The target was a T-box domain-containing protein from Pancrustacea.

Target sequence: MFPTVKVRLSGLEPTASYIVFLDIVPVDDKRYRYVYHSSQWMVAGSGDSPLHHNLYVHPDSAATGQLWMAQGVVAFDKLKLTNNRKPLVRGQISLHSMHKYLPRVHILPTTDLETPAECQACVERALTYTFPETTFITVTAYQNQQVRLRRHYTKFNLNMFYRGNL

Starting minibinder sequence: EEIELPAEGAGNPKVKVYLVFEDLSLEDLEFYASGDFGNIILFDIEAVKSKEVRELMKKWNKQALELIEEQEQ

The two are predicted to dock like this:
Amino acid sequence: MFPTVKVRLSGLEPTASYIVFLDIVPVDDKRYRYVYHSSQWMVAGSGDSPLHHNLYVHPDSAATGQLWMAQGVVAFDKLKLTNNRKPLVRGQISLHSMHKYLPRVHILPTTDLETPAECQACVERALTYTFPETTFITVTAYQNQQVRLRRHYTKFNLNMFYRGNL
Amino acid sequence: EEIELPAEGAGNPKVKVYLVFEDLSLEDLEFYASGDFGNIILFDIEAVKSKEVRELMKKWNKQALELIEEQEQ
């Protein structure tokens, strides 16, 4: 998933054990389209039927509060998105294309669980955190010859993006 | 160069989570750009309160939309 979700944790009990996991929830029941001439996302109609709710468990789970806080930045850099109804590989989250979503970061204190299964009960017991800034719309991959040529262009533009952040 | 934003919706005031915005690494971009564009997302600019973060997201969305425009042609 790019850009990657990155978080800093504080206030954890240093010796307690925690599982950190992420899910992605729909913001609404709408399908979107991009209107190029106005540079806007517009509602295109009703959204598709809800997909199975997948959890992504951070691979450093479970760990102590001290270990989580000592990392500085906890990154979900191995998370992948798919438009398949059911993920074929662990670490994938199924989403509809052209839908609006919000990532959620969950922190679960654990004494009896090493890794939560894909279960709603784990979400209900966890501390849950959201960031309005990470609301996003999914897009479909494009695999023509011009997209392949634009790999070089994308690398150049992202360098300029870094320079503008000072 | 690092921007931290507080989370919403936390039920425990002792446990704090901050969203970290960093400069994107070239290695990360090469990894995602060489792979499947299905992992590329577009931010909802209207959801963003911070002007500094909004400008970063606008730049990202512009680059991503240039890649997508070929799907509409």

Every structure and binding outcome here came from prediction, and none was measured.

## Round 1: K49→R

The sequence containing K49→R was predicted to bind about as tightly as the starting design. Binder loop residue K49 had no stable contact, whereas arginine lay against target P132 and formed a salt bridge and a backbone hydrogen bond with target E133. These additions brought no clear advantage, so the starting sequence remained the working design.

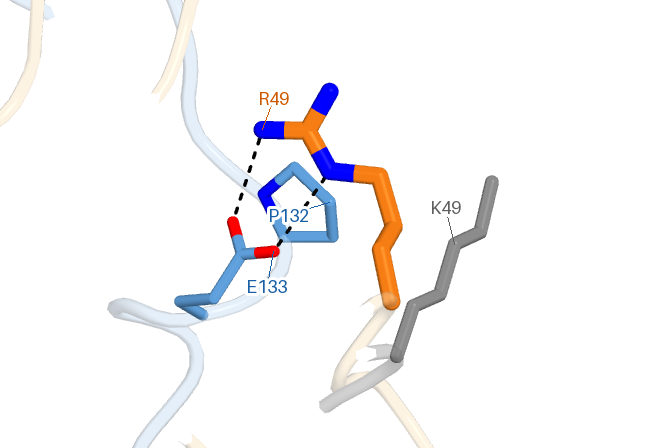
K49→R, with the old side chain in gray, the new one in orange, and target P132 and E133 in blue. Here and below, any dashes link polar atoms that lie close in one sampled model; the description keeps to bonds found in a majority of the models.

## Round 2: A10→M

Predicted affinity for the A10→M variant stayed about the same. The binder's loop alanine had rested on target Y129; with methionine, the pose moved and a backbone hydrogen bond to target T128 took its place. One contact may have offset the other, and the swap was dropped.

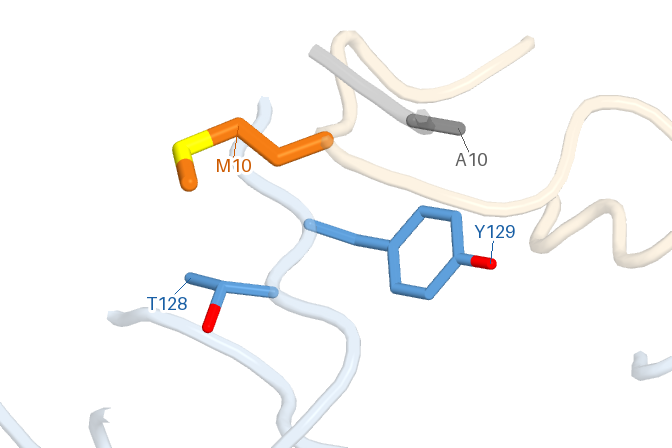
A10→M beside target T128 and Y129.

## Round 3: V48→A

With V48→A, the binder was modelled as tighter than the working design. Its loop valine had pressed against target E133, which alanine only grazed. As the pose adjusted, binder V20 gained contact with target R8, and binder Q71 left target Y142. Less hydrophobic bulk beside a charged residue may have let the binder settle better. The swap was kept.

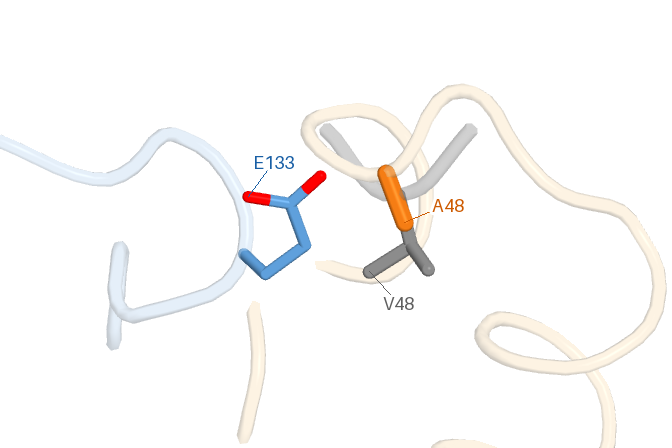
V48→A beside target E133.

## Round 4: A33→L

The computed outcome of A33→L was no real change in target engagement. Both alanine and leucine, in the binder's first helix, only brushed target R148, so the larger side chain apparently found little to cover. New contacts elsewhere, with target M1 and L81, made no clear difference. A33 stayed.

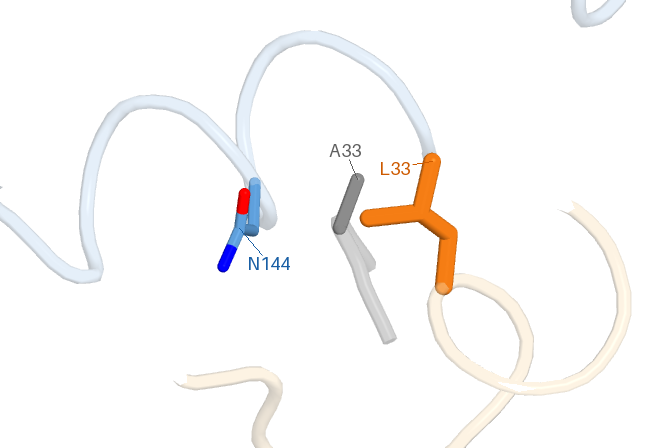
A33→L shown with target N144.

## Round 5: G38→D

The sequence containing G38→D was predicted to bind more tightly. The binder's loop glycine had skimmed target L81 and A141, while aspartate made a backbone hydrogen bond to target N83. In the altered pose, binder D36 also bonded to that residue's backbone, and binder F37 settled against target L81 and T82, although some contacts with target F2 were lost. Aspartate is less flexible than glycine and may have favored this loop arrangement. It joined the working design.

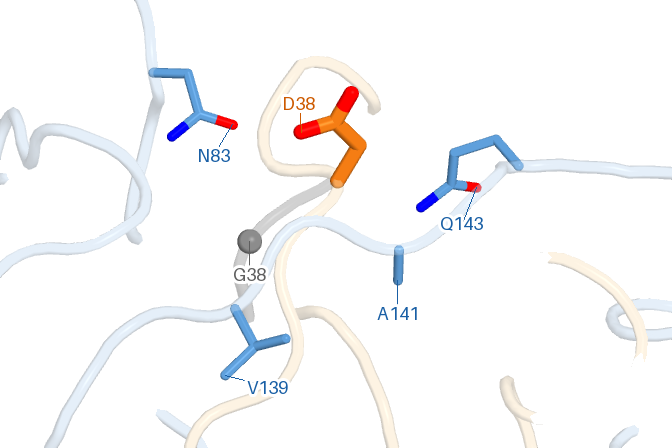
G38→D with target N83, V139, A141 and Q143.

## Round 6: L42→Q

Predicted affinity for the L42→Q variant went down. Like leucine, glutamine in this binder loop touched target W41 and V139 and paired with the backbone of target I137. A polar amide probably suited those hydrophobic neighbors less well. The pose also moved, separating binder D36 and F37 from target N83. Leucine was retained.

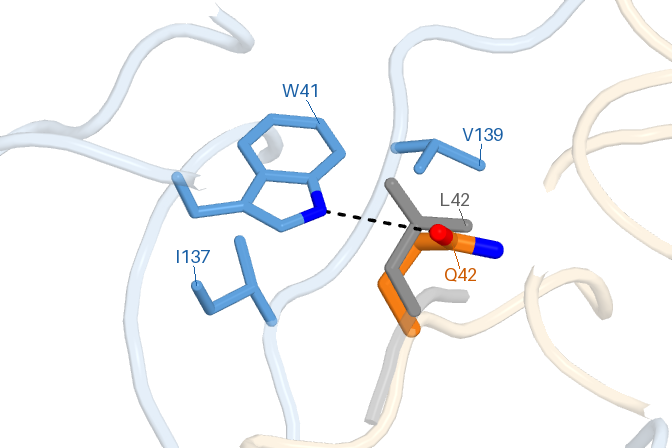
L42→Q with target W41, I137 and V139.

## Round 7: D36→W/L42→Y/F43→H

With D36→W/L42→Y/F43→H, the binder was modelled as looser than the working design. Along its loop, W36 lost the aspartate's contacts with target T82 and N83. Binder Y42 left the leucine's site at target W41, I137 and V139 for target P3 and T134. Binder H43 exchanged the phenylalanine's contact with target P3 for hydrogen bonds to target K100 and T135. The loop appeared to have slipped along the surface, but no single swap could be blamed. All were discarded.

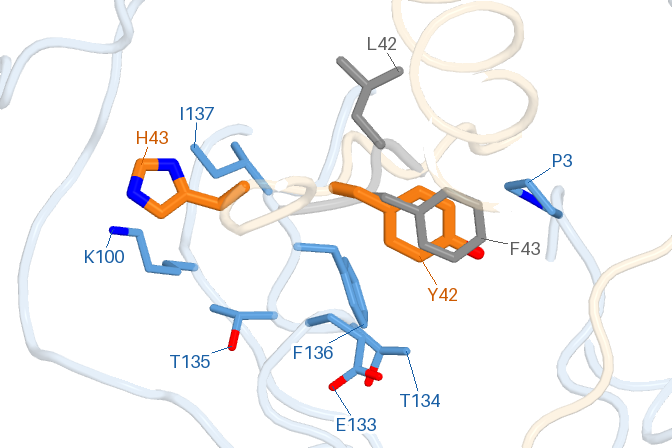
L42→Y/F43→H, with the old binder overlaid on the new pose, near target P3, K100, T134, T135 and I137.

## Round 8: L67→F

The computed outcome of L67→F was essentially unchanged engagement. Neither side chain at this position in the binder's second helix made lasting contact with the target, which probably left the aromatic ring nothing to contribute. The swap was not kept.

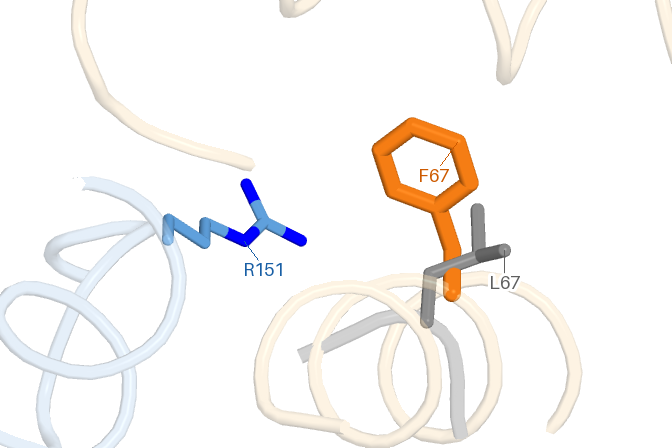
L67→F shown with target R151.

## Round 9: L26→K/L67→F/Q71→R

The sequence containing L26→K/L67→F/Q71→R was predicted to bind with much the same tightness. Binder positions 26 and 67, in the first and second helices, lacked a stable target partner before and after. Binder Q71, by then back against target Y142, gave way to an arginine touching the same ring. The pose moved, but these residues found no new partners, and the working design stood.

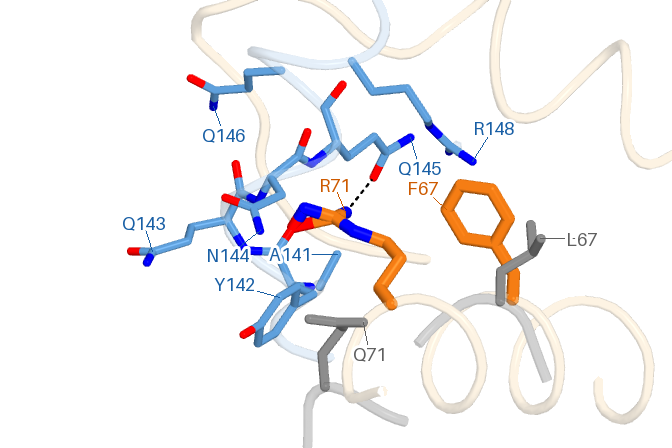
Q71→R and L67→F, with the old binder overlaid on the new pose, near target A141 through Q146 and R148.

## Round 10: A7→H

Predicted affinity for the A7→H variant fell sharply. The binder's loop alanine had nestled against target Y129 and F131. Histidine kept the latter contact and hydrogen-bonded to target E133, but lost target Y129, while neighboring binder E8 lost its hold on target T130 and P132. The ring was probably too large for a space that suited a methyl group, displacing the loop. Alanine stayed.

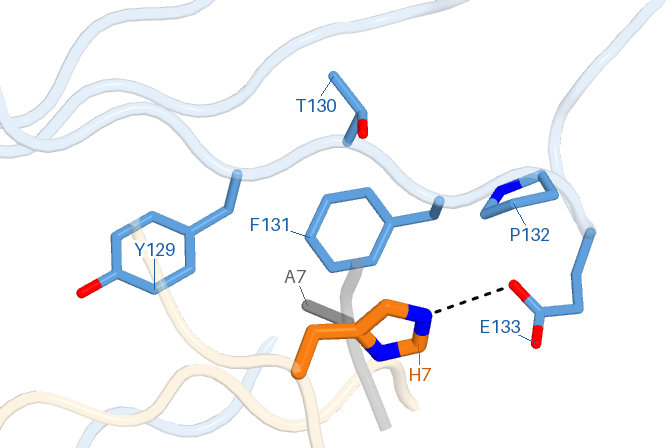
A7→H beside target Y129 through E133.

## Round 11: K49→R/V53→I/E69→N

With K49→R/V53→I/E69→N, the binder was modelled as tighter than the working design. Unlike lysine, binder R49 engaged target P132 and formed a salt bridge with target E133. In the binder's second helix, I53 only grazed target E133, where valine had packed, and N69 hydrogen-bonded to target Y36, which glutamate had scarcely reached.

The pose changed too: binder L24 and N39 gained contacts with target F2, while binder D36 and F37 released contacts along target L81 to N83. K49→R alone had been neutral in an earlier background, and the other swaps were not tested separately, so the gain could be assigned only to the set. All three were carried forward.

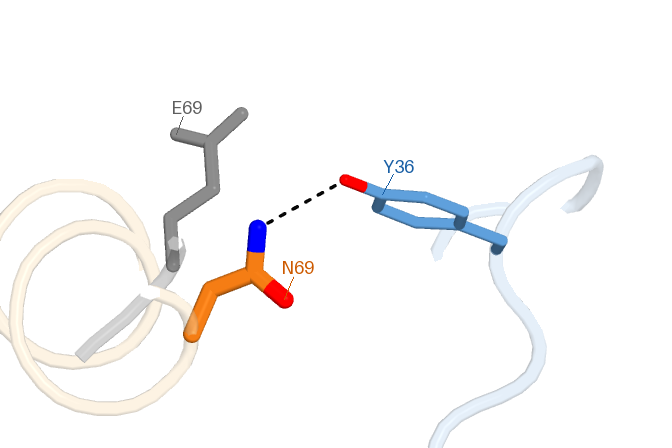
E69→N beside target Y36.

## Round 12: S34→Y

The computed outcome of S34→Y was no appreciable change in engagement. Serine in the binder's first helix had barely reached target R151, while tyrosine extended to target T154 and K155. The contacts did not explain why this extra packing failed to help. Serine remained.

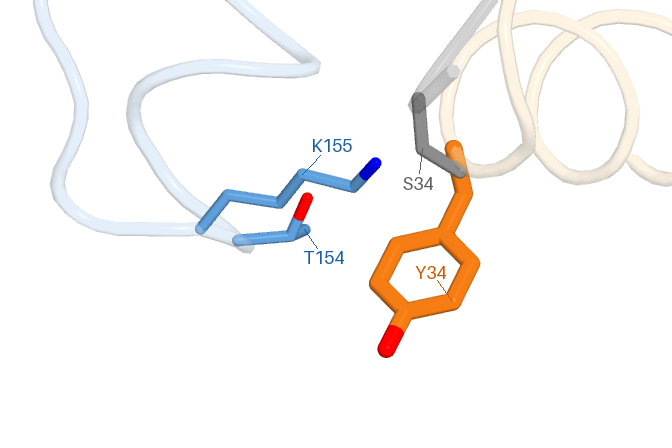
S34→Y, with the old binder overlaid on the new pose, near target T154 and K155.

## Round 13: D44→N

The sequence containing D44→N was predicted to bind far more loosely. Asparagine in this binder loop preserved the packing and backbone hydrogen bond with target T135, but lost the aspartate's packing and salt bridge with target K100, and the pose moved. Because the two side chains are similar in size, the missing negative charge was the likely cause. The swap was rejected.

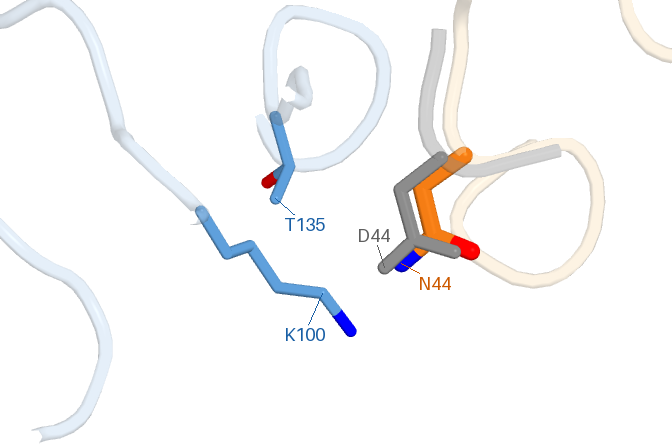
D44→N with target K100 and T135.

## Round 14: F37→P/L42→V

Predicted affinity for the F37→P/L42→V variant held roughly level. Binder loop residue F37 had no stable contact at this stage, and proline only brushed target T140 and R148. Binder V42 preserved the leucine's contacts with target W41, I137 and V139. Set beside the glutamine result, this suggested that hydrophobic character mattered more here than exact length, though valine was not tested alone. Neither swap was adopted.

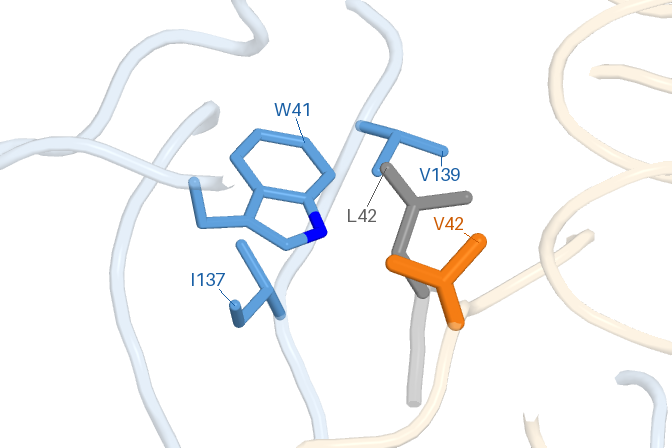
L42→V with target W41, I137 and V139.

## Round 15: F37→H/N39→V/R49→K

With F37→H/N39→V/R49→K, the binder was modelled as looser than the working design. In its loop, H37 replaced an unengaged phenylalanine and hardly reached target A141. Binder N39 had touched target M1, K80 and L81 and bonded to the backbones of target F2 and L81; valine lay instead against target T82, N83 and T138. Binder K49 lost the arginine's salt bridge to target E133. New backbone bonds to target V139 and A141 apparently did not compensate. The swaps' effects could not be separated, and none was kept.

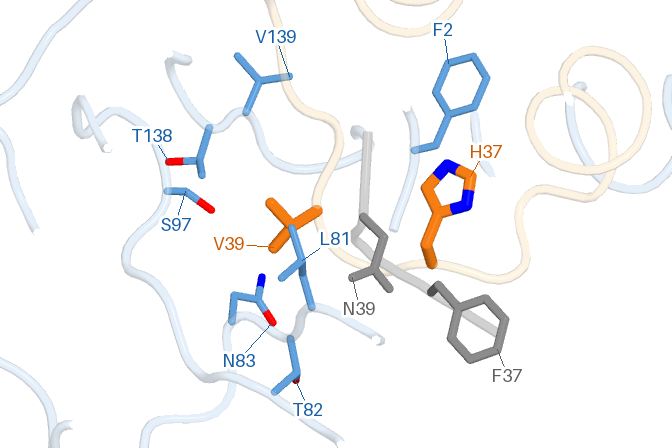
N39→V and F37→H near target F2, L81, T82, N83 and T138.

## Round 16: N12→F

The computed outcome of N12→F was a loss of engagement. Phenylalanine in this binder loop kept the asparagine's contact with target L127 and added target Y129. Elsewhere, binder F37 returned to target L81 through N83, but binder L24 left target P3, and binder N39 lost contacts with target F2 and K80. Those losses may have outweighed the added packing. N12 was retained.

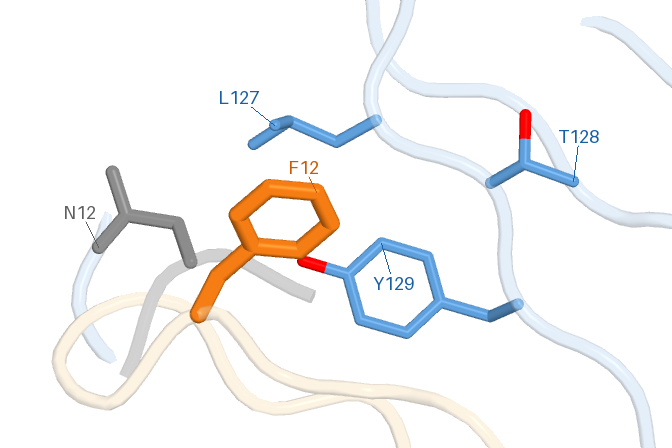
N12→F beside target L127, T128 and Y129.

## Round 17: F31→E/W60→Y

The sequence containing F31→E/W60→Y was predicted to bind more tightly. In the binder's second helix, Y60 preserved the tryptophan's packing against target F2 and P3 and added a hydrogen bond to the backbone of target F2. In its first helix, position 31 had no lasting contact with either side chain, while binder L29 came to rest on target F2. Tyrosine's combination of ring and hydroxyl offered a plausible explanation, but an indirect effect of E31 could not be excluded. Both swaps were kept.

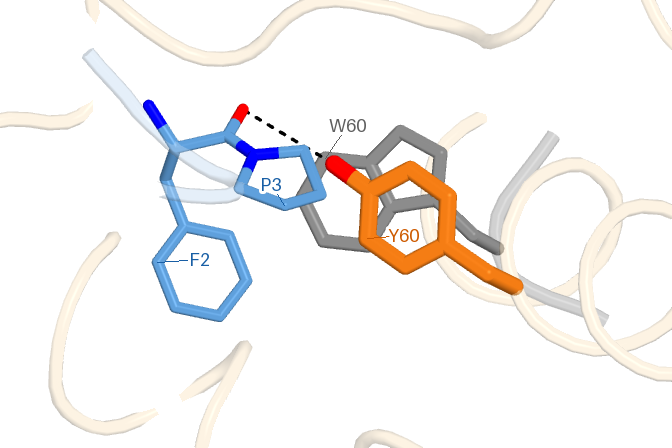
W60→Y beside target F2 and P3.

## The final design

The best design combined F31→E/G38→D/V48→A/K49→R/V53→I/W60→Y/E69→N. It was predicted to bind far better than the start, and its interface was modelled with confidence.

Final sequence: EEIELPAEGAGNPKVKVYLVFEDLSLEDLEEYASGDFDNIILFDIEAARSKEIRELMKKYNKQALELINEQEQ

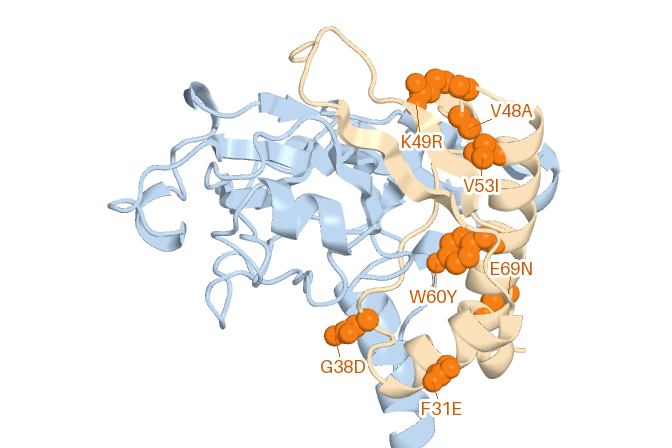
The final complex, with the target in pale blue, the binder in pale orange and the changed side chains as orange spheres.

## What the predictions favored

The predictions favored a binder whose second strand paired with the target backbone, through binder K16, Y18 and V20 opposite target S10, R8 and K6. Hydrophobic binder V15, V17 and L19 covered a surface including target L127, Y129 and F131, while acidic binder E4 and E22 met target R8 and K6. These positions were never varied, so their roles rested on the models alone.

The clearest preferences were for a small side chain at binder position 7, against target Y129 and F131, and a negative charge at binder position 44, opposite target K100. An aliphatic residue suited binder position 42, beside target W41 and V139. Alanine was favored over valine at binder position 48, and aspartate over glycine at 38, although the latter's bond to target N83 did not persist in the final model.

Around target M1, F2 and P3, the favored design placed hydrophobic binder L24, L29, I41 and F43 alongside hydrogen-bonding N39, Y32 and Y60. Support for binder Y60, like that for binder R49 opposite target E133, came only from combined swaps.

The predictions argued against bulk at binder position 7, loss of charge at 44, a polar amide at 42 and phenylalanine at 12. Enlarging binder side chains with little or no target contact, at 33, 34 or 67, brought no predicted benefit.